An aspartate near the end of a surface helix is the most distinctive residue of this site, because it puts a negative charge beside a largely nonpolar strand. The target is a reverse transcriptase-like protein from Lacticaseibacillus, and the sequence shown may be only one of its domains. The binder is a nanobody. Both chains are numbered sequentially as shown, not by an antibody scheme.

Target sequence: MLKLYTDAATKGNPGPSAAGLLIVDGAHTVERGLALGNMDNHSAEFAAAIAGLKLLVQLGYAGQNVTLISDSQVLIDALGNGYSKHHPAALDQLQTLADAFPMLIPTWQNDHRNKGAHTLALRKLAEIEREDG
Starting nanobody: QVQLVESGGGLVQAGGSLRLSCAASGIISSIRRMGWYRQAPGKERELVAGISLRSGTTYYADSVKGRFTISRDNAKNTVYLQMNSLKPEDTAVYYCAATRGVGFENAYWGQGTQVTVSS

Computed backbone of the complex, before any changes:
């Protein structure tokens, strides 16, 4: 089953944020870092997941089953319950994107099991900071 | 709270057809997806078919593609499973599931309806 790992990194809270996206398709992997703009850390986790699902569609993975892995309990609970008190617009966008996939399984894993996506987010955040000074 | 009531199960000969219905009631405006699971004796419950109530996008297990069709009637808050070309391997208890989330891990479940396919 296709795996999408997402994580976000934010300088400050709120502050500049970046996403790390890791797609695992058997032995094949795709890695991406992406600027998210300024936001708080929970909003950044939702934005990273949105960016991850968009990337899957762009790469032609629509129609496949996907496991979405994150260390954000807030994100995973929102996806599983279909409700978010503080991030309803982001959740609505995620639910719309989820329709591209027959089965999307939100899965929580602690941060040391999500190190690939975490490293990508931190690297991108460091790049953003060097470019903007 | 969501209540799901299945109907349409029964005994049918191989090659025959059945149509299952699942009527949803209660607080249902936020239900996003519905689906049918089945469980044969000694086996794990498996997703057979699903439908997004917002987009109409459908999913089918490989074992039922081309034989089963899931559909919806939003006016009646009802989801159907048309089962054609039934095989003895389709014998199971069929459960309706409904979810507010993107998956069925926190789903509401019906009581199940028995489908028995004789050879």
């Amino acid at each position: 089953m296709l795996k999408l790992y997402t994580d976000a990194a934010t300088k400050g809270n709120p502050g500049p944020s970046a996403a790390g996206l890791l797609i695992v398709d058997g032995a094949h992997t795709v890695e991406r870092g992406l600027a998210l703009g300024n936001m708080d850390n929970h909003s950044a986790e939702f934005a990273a997941a949105i960016a991850g699902l968009k990337l899957l569609v762009q790469l032609g993975y629509a129609g496949q089953n996907v496991t979405l892995i994150s260390d954000s309990q807030v994100l995973i609970d929102a996806l599983g319950n279909g409700y978010s008190k503080h991030h309803p617009a982001a959740l609505d966008q995620l639910q719309t994107l989820a329709d591209a996939f027959p089965m999307l399984i939100p899965t929580w894993q602690n941060d040391h099991r999500n190190k690939g996506a975490h490293t990508l987010a931190l690297r991108k955040l460091a790049e953003i900071e060097r470019e903007d000074g | 709270q969501v209540q799901l009531v299945e109907s349409g199960g029964g005994l049918v000969q191989a090659g025959g057809s059945l149509r299952l219905s699942c009527a949803a009631s209660g607080i249902i405006s936020s239900i996003r997806r519905m689906g049918w699971y089945r469980q044969a004796p000694g086996k794990e419950r498996e997703l057979v078919a699903g439908i997004s109530l917002r987009s109409g996008t459908t999913y089918y297990a490989d074992s039922v593609k081309g034989r089963f069709t899931i559909s919806r009637d939003n006016a009646k808050n009802t989801v159907y499973l048309q089962m054609n070309s039934l095989k003895p391997e389709d014998t199971a208890v069929y459960y309706c599931a409904a979810t507010r989330g993107v998956g069925f891990e926190n789903a509401y479940w019906g009581q199940g309806t028995q489908v028995t396919v004789s050879s």

The aspartate is target Asp99. In the starting model, binder Arg33 forms a salt bridge with it, and binder Ser52 and Ser55 hydrogen-bond to it. Nearby, binder Arg54 pairs with target Asp92, and binder Val102 lies against target Leu79, Gln95, Ala98, Leu104 and Pro106. All of these structures, and the effects reported below, are computed rather than measured: each complex is predicted, then judged at its binding interface. Whether any of these designs really binds is unknown. Each trial is compared with the working design, the best found up to that point.

Trial 1 makes S55G/E105T, and the pair is predicted to stabilize the complex. Ser55, in CDR2, gives up its hydrogen bond to target Asp99, leaving Gly55 only lightly in contact. In CDR3, Glu105 lies against target Pro106, whereas Thr105 has no steady contact. Binder Tyr59 also gains contact with target Asn65. Removing a negative charge from beside nonpolar Pro106 may help, but the two substitutions are not separated here. Both are carried forward.

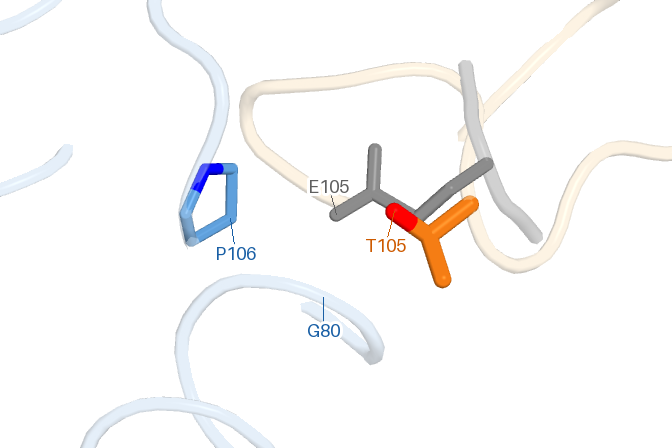
Close-up of E105T near target Gly80 and Pro106, with the old side chain in gray, the new one in orange and the target's residues in blue. Here and below, any dashes link polar atoms that lie close in one sampled model; only those that persist from model to model count as bonds in the text.

Trial 2 tests R32S/F104V, which is predicted to destabilize the complex. Arg32, in CDR1, rests against target Gln95, a contact that the shorter Ser32 almost loses. Residue 104, in CDR3, has no steady target contact before or after. Binder Arg54 gains contacts with target Asp92 and Gln95, but Thr57 loses its hydrogen bond to the Asp99 backbone and Tyr59 loses contact with Asn65 and Met103. Those losses may outweigh the gains. The working design is unchanged.

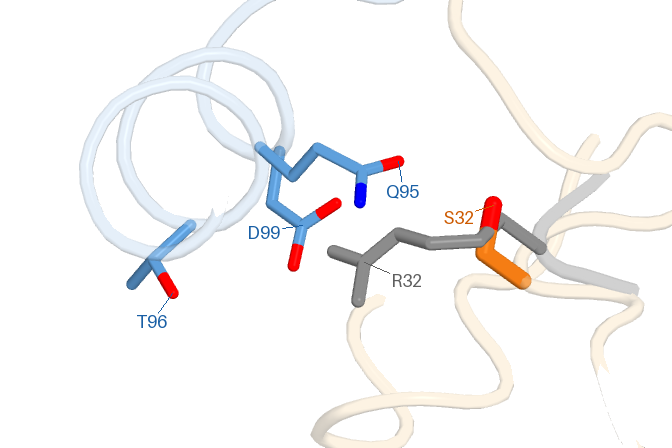
Close-up of R32S near target Gln95, Thr96 and Asp99.

Trial 3 combines T58W/R100K, and this pair too is predicted to destabilize the complex. Residue 58, at the edge of CDR2, makes only slight contact with target Pro102, and the large aromatic Trp58 does no better. In CDR3, the backbone of residue 100 hydrogen-bonds to target Gln95 with either side chain. The visible loss is next door, where Thr57 no longer bonds to the Asp99 backbone; the bulk of Trp58 may disturb it. Neither substitution is kept.

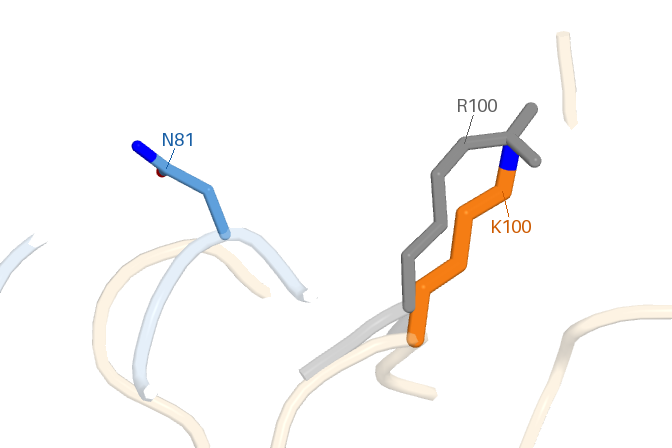
Close-up of R100K near target Asn81.

Trial 4 pairs R32S/G101T and is predicted to be severely damaging. In the working design, Arg32 leans on target Gln95, while Gly101 sits lightly among target Leu79, Gly80, Asn81, Gly82 and Gln95. The variant has no reliably predicted placement, so its contacts cannot be read. Threonine's added bulk in that close setting is a possible cause, though the pair leaves it unproven. The working design stands.

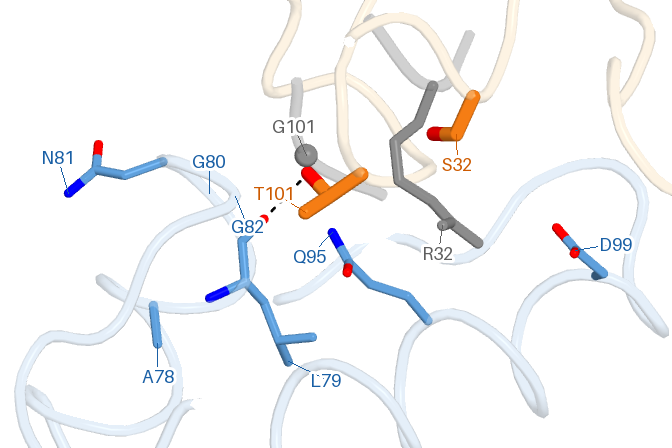
Close-up of G101T and R32S near target Ala78, Leu79, Gly80, Asn81, Gly82, Gln95 and Asp99.

Trial 5 introduces R33T/F104E, a combination predicted to destabilize the complex strongly. Arg33, in CDR1, has a salt bridge with target Asp99 and side-chain hydrogen bonds to the backbone of Ala98, Phe101 and Pro102. Phe104 has no steady target contact. The new complex is not placed with confidence. Uncharged threonine cannot replace the salt bridge, which probably contributes, but Glu104 may matter too. Both substitutions are dropped.

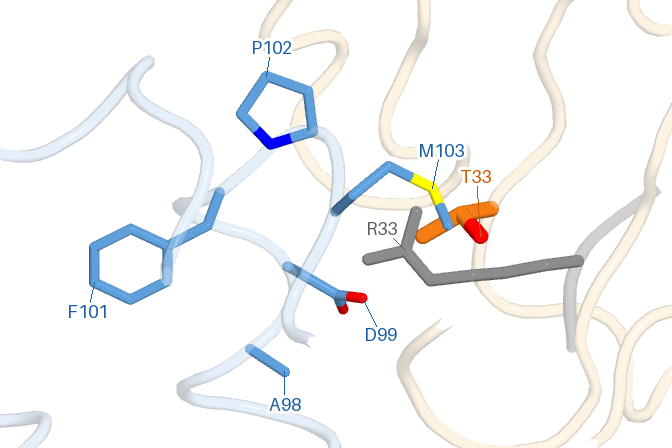
Close-up of R33T near target Ala98, Asp99, Phe101, Pro102 and Met103.

Trial 6 brings together R100K/F104V, and the result is predicted to be severely damaging. Before the change, residue 100 reaches target Gln95 through its backbone, and Phe104 lacks a steady contact. Afterward, the predicted placement is too uncertain to interpret. The earlier contacts do not explain so large an effect, and the working design remains as it was.

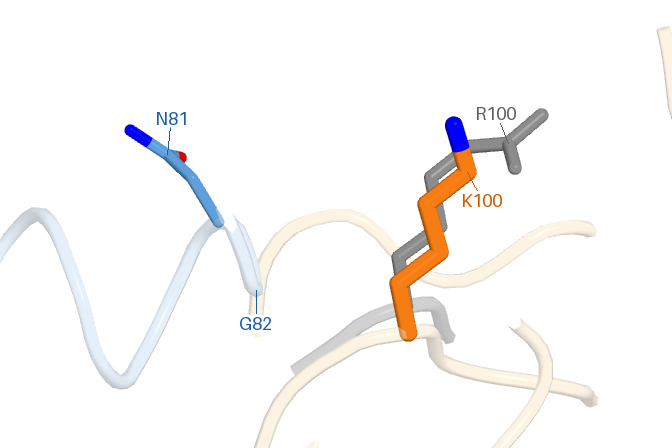
Close-up of R100K near target Asn81 and Gly82.

Trial 7 changes one residue, R32K, and is predicted to destabilize the complex strongly. Lysine keeps the positive charge, and Lys32 still lies against target Gln95 just as Arg32 does. The listed contacts therefore give no reason for the loss. Arg32 stays.

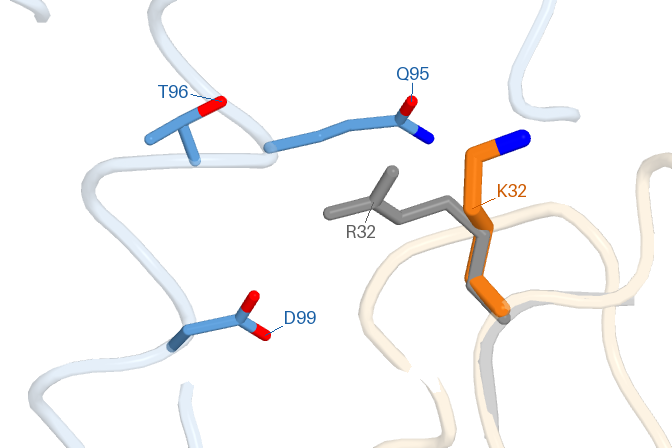
Close-up of R32K near target Gln95, Thr96 and Asp99.

Trial 8 isolates G101T, which is predicted to be severely damaging by itself. Thr101 presses against target Asn81, and Thr105 gains a hydrogen bond to the Gly80 backbone. In exchange, Val102 loses its backbone pairing with Leu79, Asn106 its hydrogen bond to Asn81, and Arg33 its salt bridge with Asp99. The simplest inference is that a side chain at 101 takes up space the loop needs. Gly101 is retained.

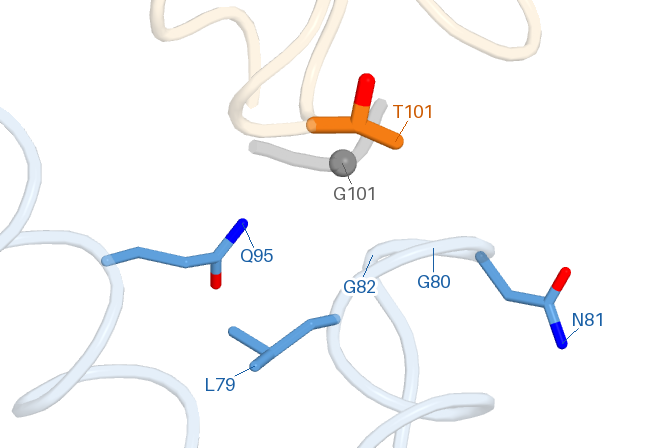
Close-up of G101T near target Leu79, Gly80, Asn81, Gly82 and Gln95.

Trial 9 applies G103S, and this substitution is predicted to be advantageous. Gly103, in CDR3, lies lightly against target Leu104; Ser103 adds similarly light contact with Gly80 and Pro106. A small side chain may fill a little space here without crowding the strand. Ser103 joins the working design.

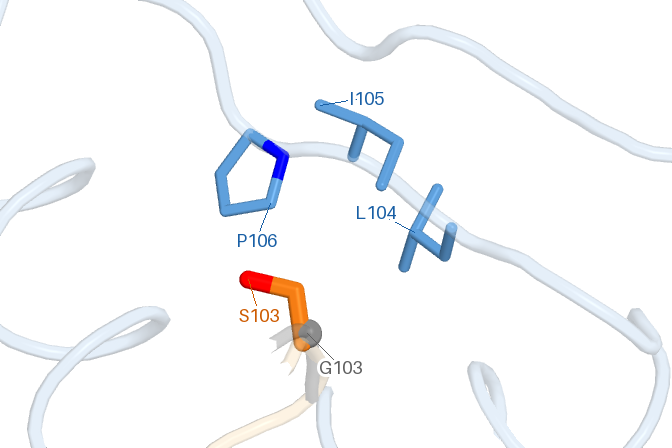
Close-up of G103S near target Leu104, Ile105 and Pro106.

Trial 10 restores the original residue at one position, T105E, and is predicted to be tolerated, with essentially no change. Thr105 has no steady target contact, and Glu105 reaches only the margin of target Pro106. A charged group has little to gain from a nonpolar proline, which fits the flat result. Thr105 is kept.

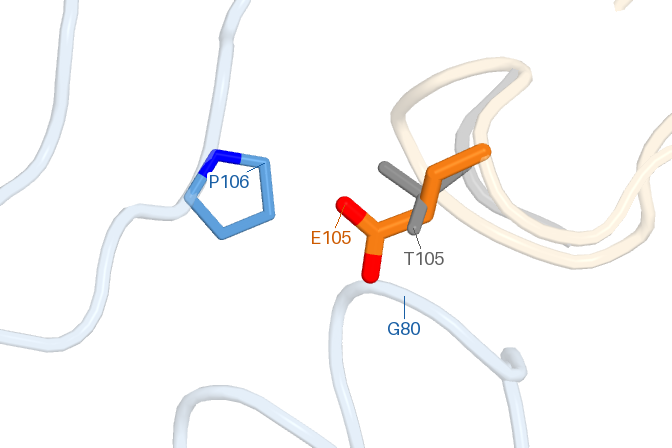
Close-up of T105E near target Gly80 and Pro106.

Trial 11 makes R100S/V102Y, which is predicted to destabilize the complex strongly. Val102 is the nonpolar center of CDR3, touching Leu79, Gln95, Ala98, Leu104 and Pro106 and pairing with Leu79 through its backbone. With the pair in place, no dependable arrangement is predicted. Tyrosine is probably too large for valine's space, although Ser100 could also contribute. The working design does not change.

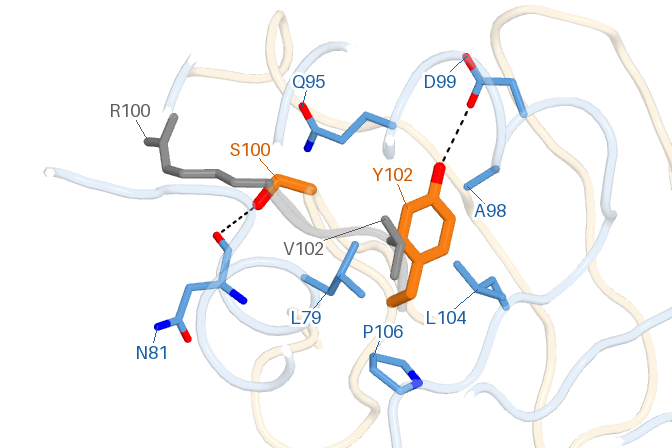
Close-up of V102Y and R100S near target Leu79, Asn81, Gln95, Ala98, Asp99, Leu104 and Pro106.

Trial 12 takes R100K alone, and it is predicted to be tolerated, leaving the complex about as stable as before. The hydrogen bond to target Gln95 comes from the backbone of residue 100 and persists with lysine, which also keeps the positive charge. Arg100 remains.

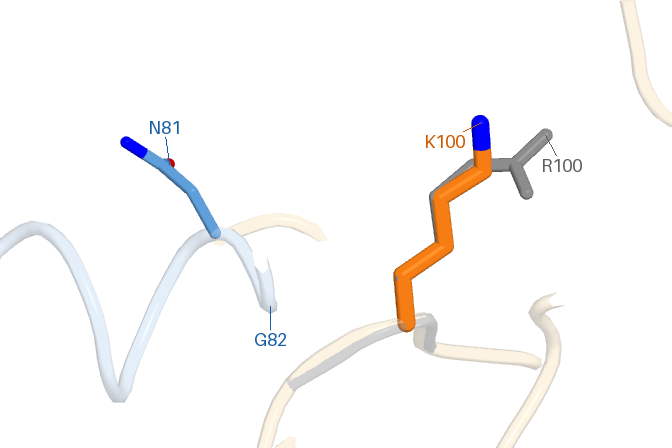
Close-up of R100K near target Asn81 and Gly82.

Trial 13 tries R100A/G101R, with a predicted effect that is severely damaging. Ala100 keeps only a faint contact with Gln95 in place of the backbone hydrogen bond. Arg101 gains hydrogen bonds to the backbone of Gly80 and Asn81, yet Val102 loses both its backbone pairing and its side-chain contact with Leu79. The long arginine may displace the loop, so that new polar bonds come at the cost of the nonpolar center. Neither change is adopted.

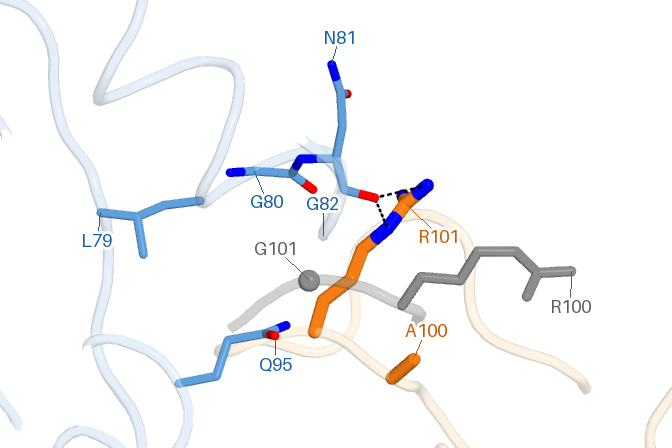
Close-up of G101R and R100A near target Leu79, Gly80, Asn81, Gly82 and Gln95.

Trial 14 tests V102I, a modest enlargement that is predicted to destabilize the complex. Ile102 keeps every contact listed for Val102, including the backbone pairing with Leu79. Elsewhere, Arg54 gains a salt bridge with Asp92 while Arg33 loses a hydrogen bond to the Phe101 backbone. The extra carbon may fit tightly, but the contacts do not settle the matter. Val102 stays.

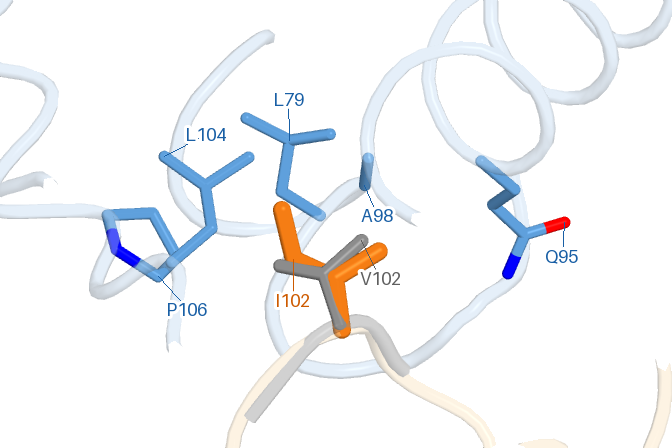
Close-up of V102I near target Leu79, Gln95, Ala98, Leu104 and Pro106.

Trial 15 joins Y59W/S103F, and the pair is predicted to be damaging. Trp59 keeps Tyr59's contacts with target Pro102 and Met103 but loses Asn65. Phe103 swaps slight contacts for firmer ones with Met103 and Ile105, while Val102 loses Leu104. Two larger aromatic groups may crowd this surface; which one matters more is unresolved. Tyr59 and Ser103 are retained.

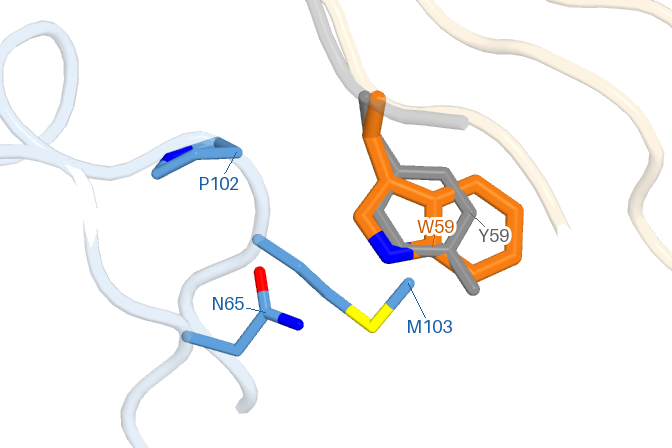
Close-up of Y59W near target Asn65, Pro102 and Met103.

Trial 16 makes I28T/R32S, and the double change is predicted to stabilize the complex. Residue 28, in CDR1, has no steady target contact either way. Arg32 pairs with target Asp92 and lies against Gln95; Ser32 only grazes Gln95. Arg54 takes over, with a salt bridge and a backbone-directed hydrogen bond to Asp92 and contact with Gln95. One arginine serving Asp92 may be enough, though the credit cannot be divided. Both substitutions are carried forward.

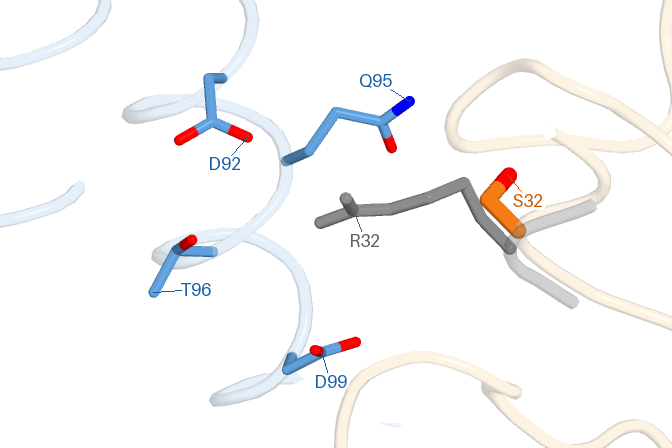
Close-up of R32S near target Asp92, Gln95, Thr96 and Asp99.

Trial 17 returns to G101T in the updated working design, where it is predicted to destabilize the complex strongly. Thr101 presses on target Gly80 and Asn81, and Arg33 gains hydrogen bonds to the backbone of Phe101 and Pro102. Val102 nevertheless loses its pairing with Leu79, and Asn106 its bond to Asn81, the same two losses seen with this substitution before. Crowding by the added side chain remains the likely reason. Glycine is kept.

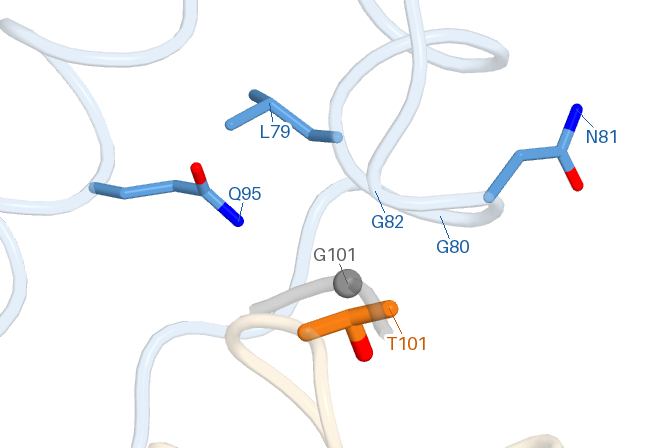
Close-up of G101T near target Leu79, Gly80, Asn81, Gly82 and Gln95.

Trial 18 combines S52K/G101K, which is predicted to be severely damaging. Ser52, in CDR2, hydrogen-bonds to target Asp99, and Gly101 sits close to the Gly80 to Gly82 loop. The variant's placement is not predicted reliably, so no new contacts can be credited. A long side chain at 101 probably crowds the loop, while the share due to Lys52 is unknown. The working design is unchanged.

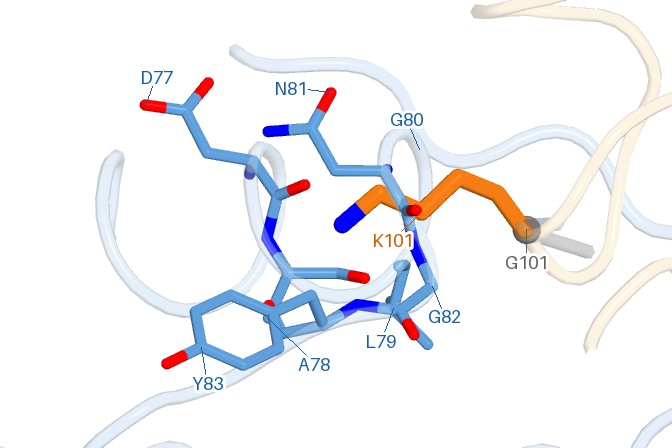
Close-up of G101K, laid onto the earlier design's pose, near target Asp77, Ala78, Leu79, Gly80, Asn81, Gly82 and Tyr83.

The best design overall is the one from trial 16, carrying I28T, R32S, S55G, G103S and E105T. It is predicted to be far more stable in complex than the starting nanobody.

Final nanobody: QVQLVESGGGLVQAGGSLRLSCAASGITSSISRMGWYRQAPGKERELVAGISLRGGTTYYADSVKGRFTISRDNAKNTVYLQMNSLKPEDTAVYYCAATRGVSFTNAYWGQGTQVTVSS

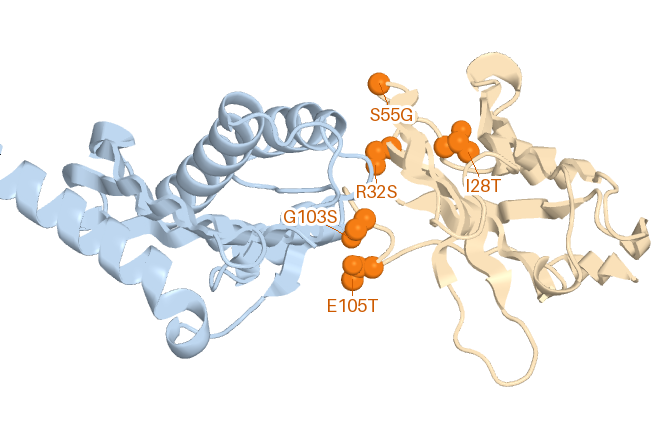
The whole final complex, with the target in pale blue, the binder in pale orange and the side chains that differ from the start as orange spheres.

The predictions favor a binder that meets the target's two acidic residues with positive charge and its nonpolar strand with a compact CDR3. Arg33 faces Asp99 and Arg54 faces Asp92; an arginine suits both places, although Arg33 is tested only alongside another change and Arg54 not at all. Ser52 and Thr57 add hydrogen bonds at Asp99, and Gly55 contributes one through its backbone.

In CDR3, position 101 calls for glycine: every larger residue tried there is strongly unfavorable, and threonine is so on its own. Position 102 wants valine, since isoleucine alone is worse and tyrosine fails in company. A small serine suits 103. Position 100 accepts arginine or lysine, and 105 accepts threonine or glutamate. Asn106 bonds to Asn81, and Tyr59 covers Asn65, Pro102 and Met103.

Position 32 is less settled. Lysine is strongly unfavorable there, while serine gains only alongside Thr28, in a design that already carries Ser103. Phe104 is best left alone for now, as its replacements fare poorly but never appear by themselves. Above all, the predictions advise against adding bulk at 101 or enlarging 102, even when the new side chain finds contacts of its own.